Designing a minibinder against a Sporosarcina anti-sigma factor antagonist

The target was an anti-sigma factor antagonist from Sporosarcina, or possibly one domain of it. Its site was a largely hydrophobic surface of helices and adjoining loops, with arginines along one edge. The binder was a helical miniprotein of 73 residues. All structures and binding effects described here were computed, and none was measured.

Target sequence: MADIEILDNGILVATLRGELDNHKANRIRTQISASIFTGQVRAVIWNLEGLGFMDSAGIGLILGRMRDLAPTGGETLILNPSTTMEKIFNFSGLGPNIRHCTVDMAIGEIGGVLHEQ

Starting binder sequence: SFVERLWRPLVDQIRRFARESKDPDDKEFLRYAAKIFRGVAKSDDLTDEDKLKRGEPIAKSLEEYRAEQAAAS

The two are predicted to dock like this:
Amino acid sequence: MADIEILDNGILVATLRGELDNHKANRIRTQISASIFTGQVRAVIWNLEGLGFMDSAGIGLILGRMRDLAPTGGETLILNPSTTMEKIFNFSGLGPNIRHCTVDMAIGEIGGVLHEQ
Amino acid sequence: SFVERLWRPLVDQIRRFARESKDPDDKEFLRYAAKIFRGVAKSDDLTDEDKLKRGEPIAKSLEEYRAEQAAAS
Repeated sequence: MADIEILDNGILVATLRGELDNHKANRIRTQISASIFTGQVRAVIWNLEGLGFMDSAGIGLILGRMRDLAPTGGETLILNPSTTMEKIFNFSGLGPNIRHCTVDMAIGEIGGVLHEQ
Repeated sequence: SFVERLWRPLVDQIRRFARESKDPDDKEFLRYAAKIFRGVAKSDDLTDEDKLKRGEPIAKSLEEYRAEQAAAS
């Protein structure tokens, strides 16, 4: 189960809840990739609050969208992973992308970075 | 493929650490990590380049884990 919200400033917030099977992951992938490709989305926030488990489909979803954002230098933040998921992210080199904060605080952080142009 | 030949030793090493660990929380984490990373290596959503890019930090983390285990013994 996932909720997608695209903000006026080009930030997409994806809230992941419950199990994320391959069918749901594929639908989310297509939607987010299209929004990045068209220039509508320039940064992605993954809200993992309350999610206890993520399989490889979920990890692949996040990694693939980071690739989609790379041409524009777009930022990815991963919010509030469980202890187990945080270890996975750290083990794979994604520690710098992790935040323990509210969605609103993450939006503010990305907004501050974007002004550097 | 080259990607599978890179990733298989990494996953096998994680499984070895899981078997050898005496910390139940470490064993659980390492078993979960092995399952996840095996699935990432087989993902259709990721290109070979994406997978190779992820392999490097995982290998570094394994080196660090091994060094930490050696220092603790």

At the start, the binder's second helix laid F29, Y32, I36, F37 and V40 across a target patch that included F53, I59, I88 and F91. Its third helix covered target F91 and S92, while binder D45 and D50 formed salt bridges with target R65 and R67, respectively.

The first mutant, Y32V with D50Q, had much lower predicted affinity than the starting design. Binder Y32 had touched target F53, T84 and I88 and hydrogen-bonded to the M54 backbone, and D50 had paired with target R67. Valine shortened one side chain and glutamine neutralized the other, but the model found no reliable complex to show which mattered.

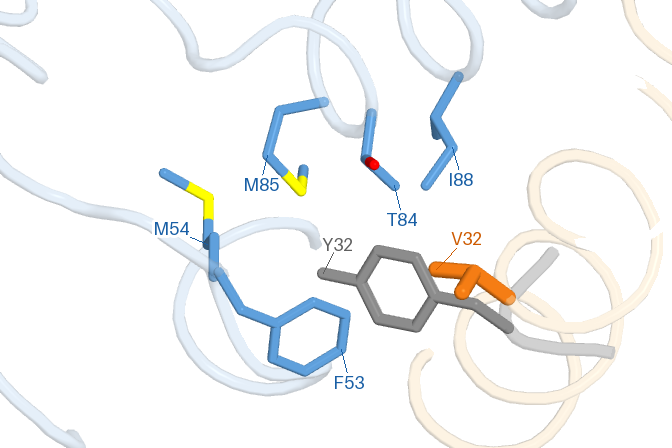
Binder Y32V near target F53, M54 and I88, with the old side chain gray, the new one orange and target residues blue. Throughout, dashed lines are the polar contacts of just the one model drawn; the text counts only contacts that most of the models share.

L46K with R54K was expected to reduce affinity sharply, and its placement was uncertain. Both original residues had rested on target L63, and R54 had also hydrogen-bonded to the target's S92 backbone. A charge in place of L46 may have suited that hydrophobic neighbor poorly.

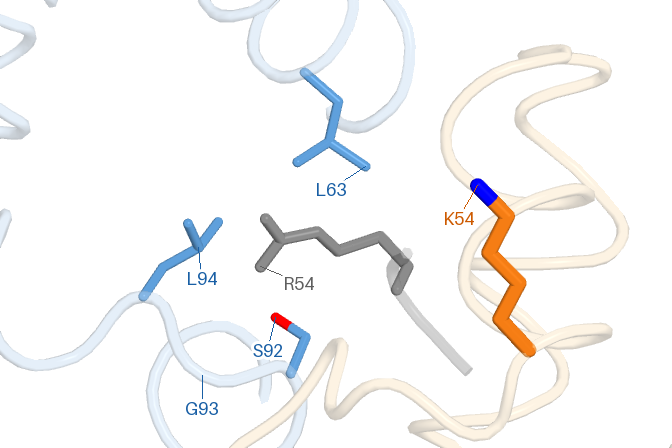
Binder R54K, overlaid on the earlier pose, near target L63 and S92.

Predicted affinity decreased with F29V and S61R. The binder's F29 ring had reached target K87, I88 and F91, whereas valine reached only K87. Arginine at 61 still touched target F91 but lacked serine's hydrogen bond to its backbone. Binder L30 and Y65 picked up contact with F91, apparently too little to compensate.

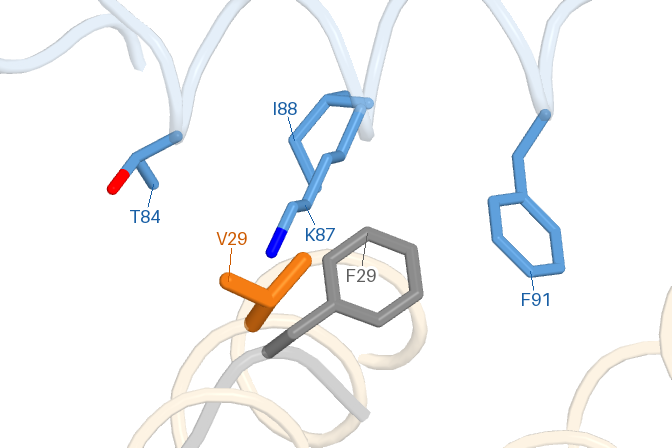
Binder F29V beside target K87, I88 and F91.

V40Q with D50P underperformed badly in silico and gave no dependable pose. Glutamine put a polar group where binder V40 had met target I59. Proline removed the charge that paired with target R67 and may also have disturbed the third helix.

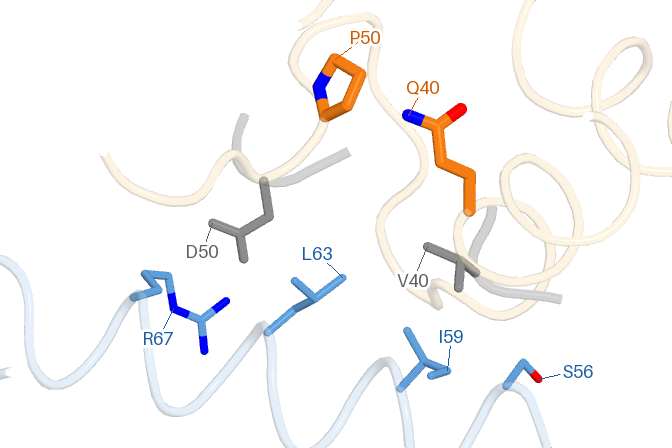
Binder V40Q and D50P, overlaid on the earlier pose, near target I59 and R67.

For V40L with L62V, predicted affinity was much higher, and this mutant became the working design. Leucine at 40 kept the contact with target I59 and extended to S56, while valine at 62 still touched target F91. The longer hydrophobic residue at 40 plausibly filled the site better, although the changes were not tested separately. Contacts shifted elsewhere too: binder F29 gained target T84, and binder F37 lost I88 and S92.

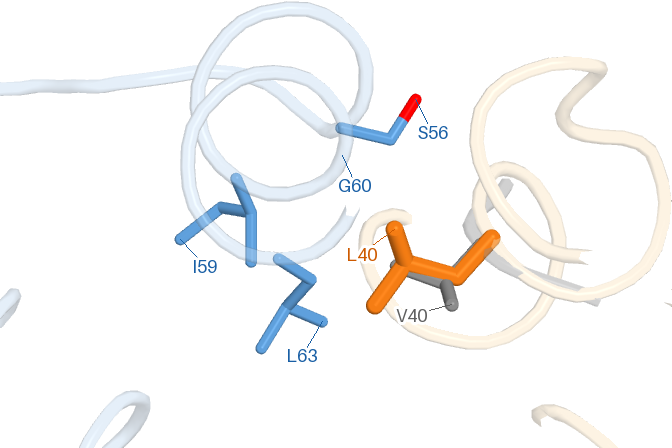
Binder V40L beside target S56, I59 and L63.

R54V with E68A left predicted affinity essentially unchanged, and neither change was kept. In the working design, binder R54 only grazed target L63 and S92, and valine settled against L63. Position 68 had no lasting target contact with either residue. Arginine therefore seemed dispensable at 54.

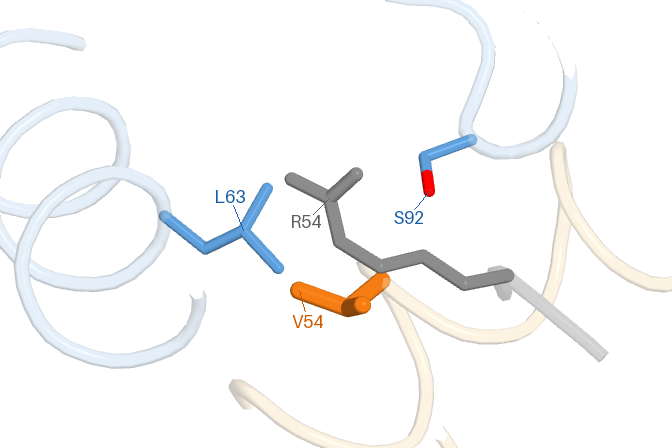
Binder R54V near target L63 and S92.

Combining F29Y and D45G was expected to reduce affinity greatly, and no credible complex emerged. Tyrosine added a hydroxyl to a ring lying among target T84, K87, I88 and F91. Glycine removed binder D45's salt bridges, which in this working design reached both target R29 and R65.

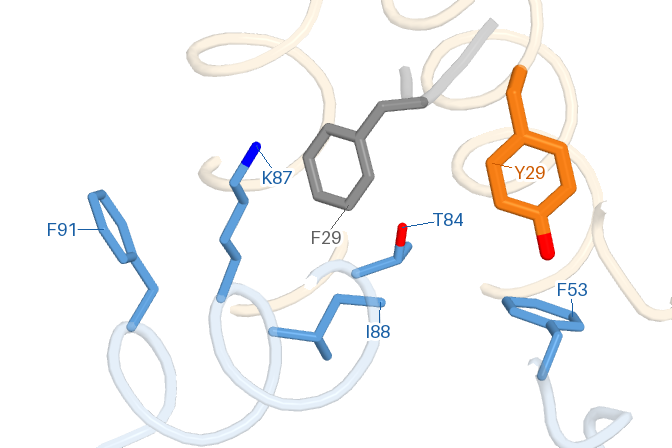
Binder F29Y among target T84, K87, I88 and F91.

With D45Y and Y65A, predicted affinity was again far lower and the binding mode unresolved. Tyrosine at 45 could not replace a carboxylate between the target's arginines, and alanine removed the binder Y65 ring that had leaned on target F91. Either loss could have been responsible.

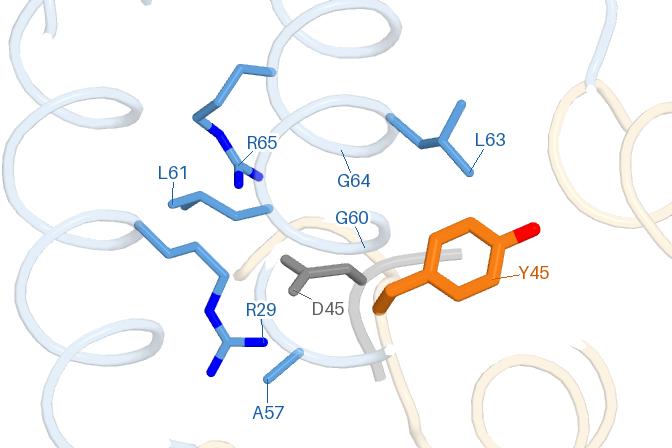
Binder D45Y near target R29, G60 and R65.

R54K with I58V brought a large decrease in predicted affinity. Lysine touched target L63 and hydrogen-bonded to the S92 backbone, where arginine had made only glancing contact. Valine at 58 brushed target F91, much as isoleucine had brushed F91 and S92. Binder T47 lost its contact with target R67, but these small differences did not explain so large a drop.

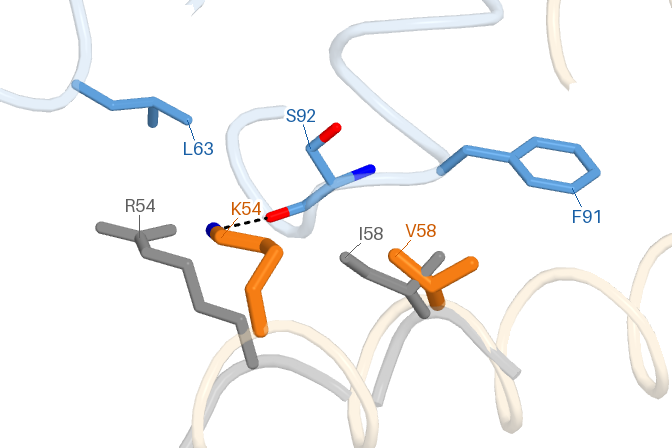
Binder R54K and I58V near target L63, F91 and S92.

The mutant carrying D50Q and R54M underperformed in silico. Glutamine stayed against target R67 without aspartate's salt bridge, and methionine rested on target L63. Since valine had been tolerated at 54, the missing charge at 50 was the likelier cause, though binder F29, T47 and Y65 also lost contacts.

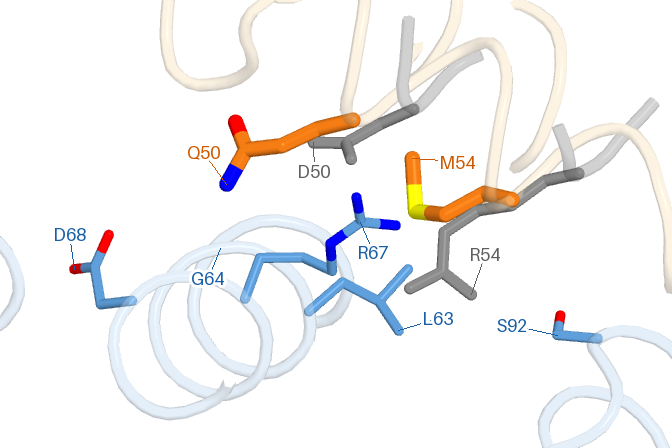
Binder D50Q and R54M near target L63, R67 and S92.

Predicted affinity fell steeply with L40P and P57R, and the binder could not be placed with confidence. Binder L40 had lain against target S56 and I59, while P57 had no persistent contact. Proline lacks a backbone amide hydrogen, so at 40 it probably distorted the second helix as well as shortening the side chain.

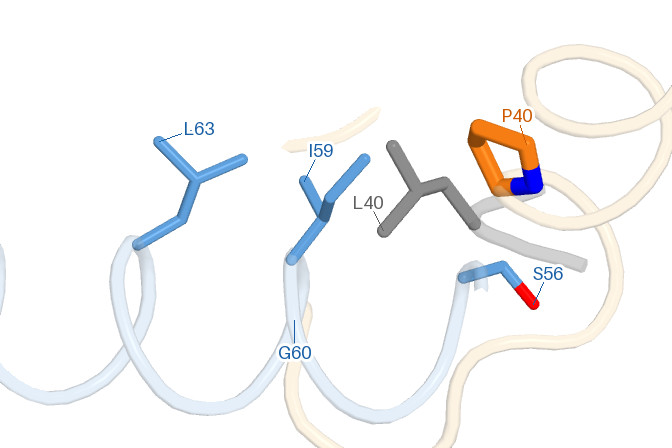
Binder L40P beside target S56 and I59.

F29Y with I36Q also had far lower predicted affinity and no trustworthy pose. Binder I36 had sat against target D55, S56 and I59, and F29 against a patch including I88 and F91. Both changes added polar groups, which are costly to bury without hydrogen-bond partners.

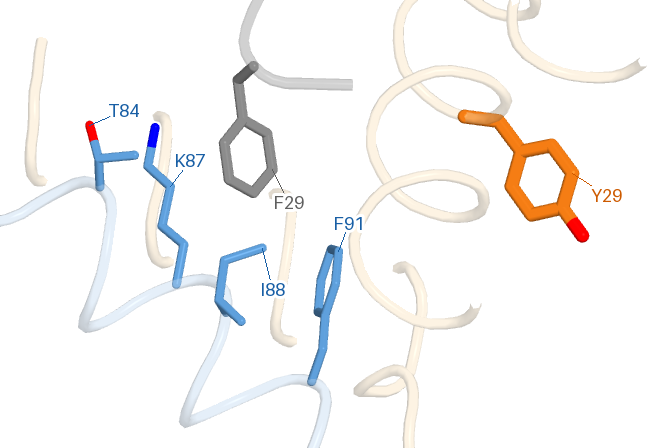
Binder F29Y, overlaid on the earlier pose, near target I88 and F91.

Y32W with R54K was expected to reduce affinity substantially. Tryptophan kept tyrosine's contacts, including the hydrogen bond to the target's M54 backbone, and added M85. Lysine again met target L63 and the S92 backbone. The contacts offered no explanation, although every mutant containing R54K had fared very poorly.

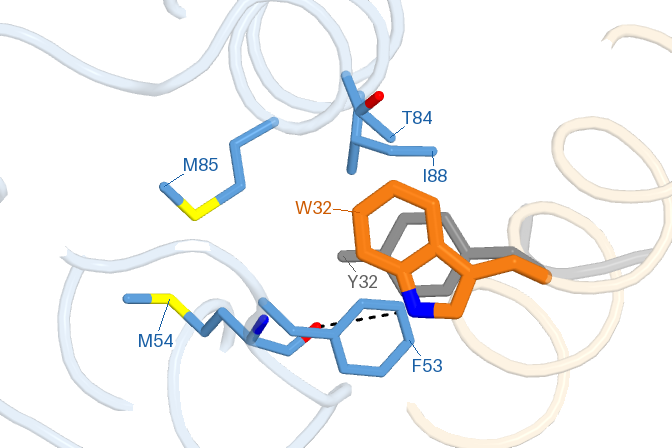
Binder Y32W beside target F53, M54, M85 and I88.

D45N with I58V underperformed by a wide margin in silico, leaving no convincing complex. Asparagine resembles aspartate in shape but cannot form its salt bridges with target R29 and R65, which suggested that charge mattered at 45. However, I58V, at the fringe of target F91 and S92, had already appeared in another poor mutant.

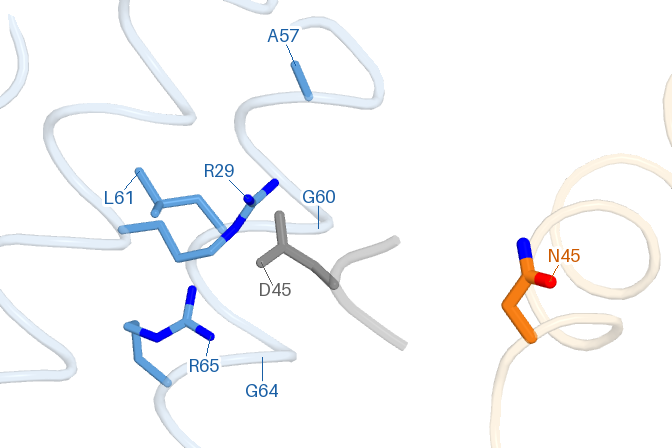
Binder D45N, overlaid on the earlier pose, near target R29 and R65.

Predicted affinity increased with W7Y and Y32L, and both changes entered the working design. Position 7 made no stable target contact before or after. Leucine at 32 kept target F53 but gave up T84, I88 and the hydrogen bond to M54. Meanwhile binder I36 gained target F53, F37 regained I88, and I14 reached F91. Leucine may have let its neighbors settle more closely, though a contribution from W7Y could not be excluded.

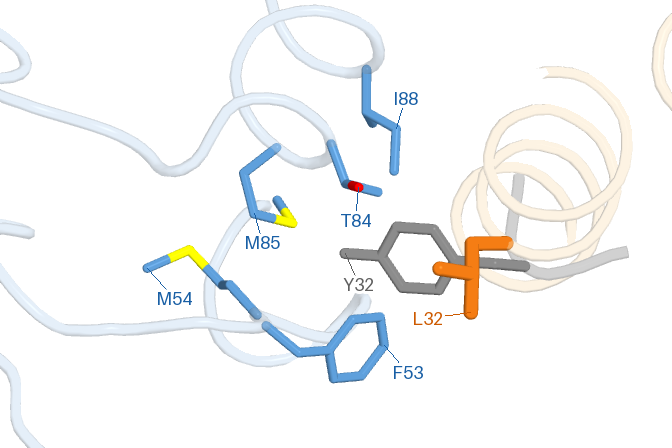
Binder Y32L near target F53, M54 and I88.

I36S with L40R lowered predicted affinity drastically, and no reliable pose remained. Binder I36 now spanned target F53, D55, S56, I59 and I88, and L40 covered I59 and L63. Serine probably left a gap, while arginine brought charge to a hydrophobic surface.

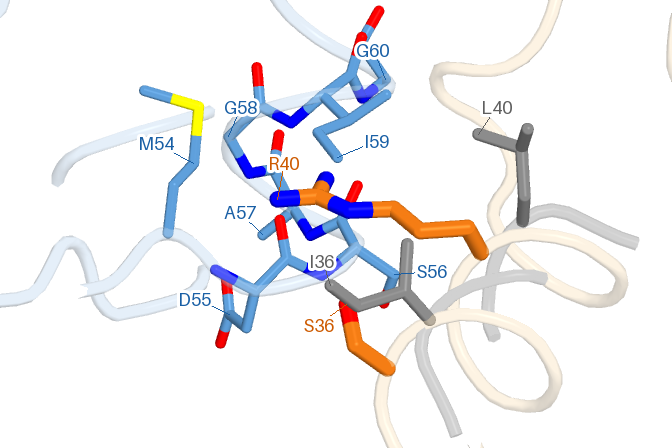
Binder I36S and L40R, overlaid on the earlier pose, near target D55, S56 and I59.

The best design overall carried W7Y, Y32L, V40L and L62V. Its predicted affinity was much higher than that of the start, and its interface was modelled with confidence.

Final binder sequence: SFVERLYRPLVDQIRRFARESKDPDDKEFLRLAAKIFRGLAKSDDLTDEDKLKRGEPIAKSVEEYRAEQAAAS

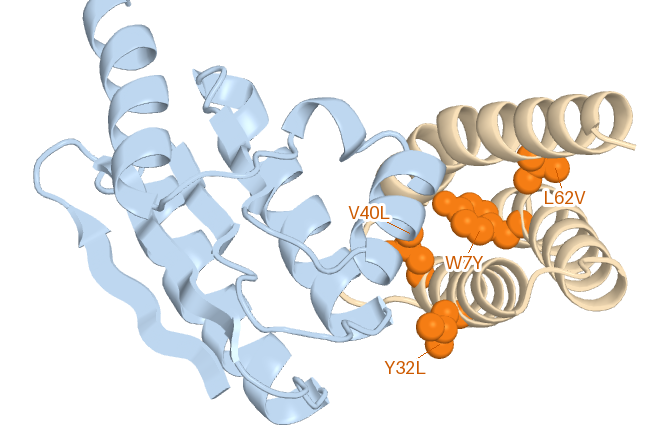
The final complex, with the target pale blue, the binder pale orange and side chains that differ from the start as orange spheres.

Because changes came in pairs, the lessons for single positions remained inferences. The predictions favored a hydrophobic second helix on the binder: phenylalanine at 29 and 37 against target I88 and F91, leucine at 32 against F53, and isoleucine at 36 and leucine at 40 over I59. Binder I14, S61, V62 and Y65 surrounded target F91, with serine bonding to its backbone, and binder L46 covered target L63. At the edge, the predictions favored aspartate at binder 45 and 50, facing target R29, R65 and R67.

Position 54 tolerated valine as well as arginine, but mutants with lysine there fared poorly, as did those with valine or tryptophan at 32 or valine at 58. Above all, the predictions argued against adding polar groups at 29, 36, 40 or 46, introducing proline into the contact helices, and removing either aspartate's charge.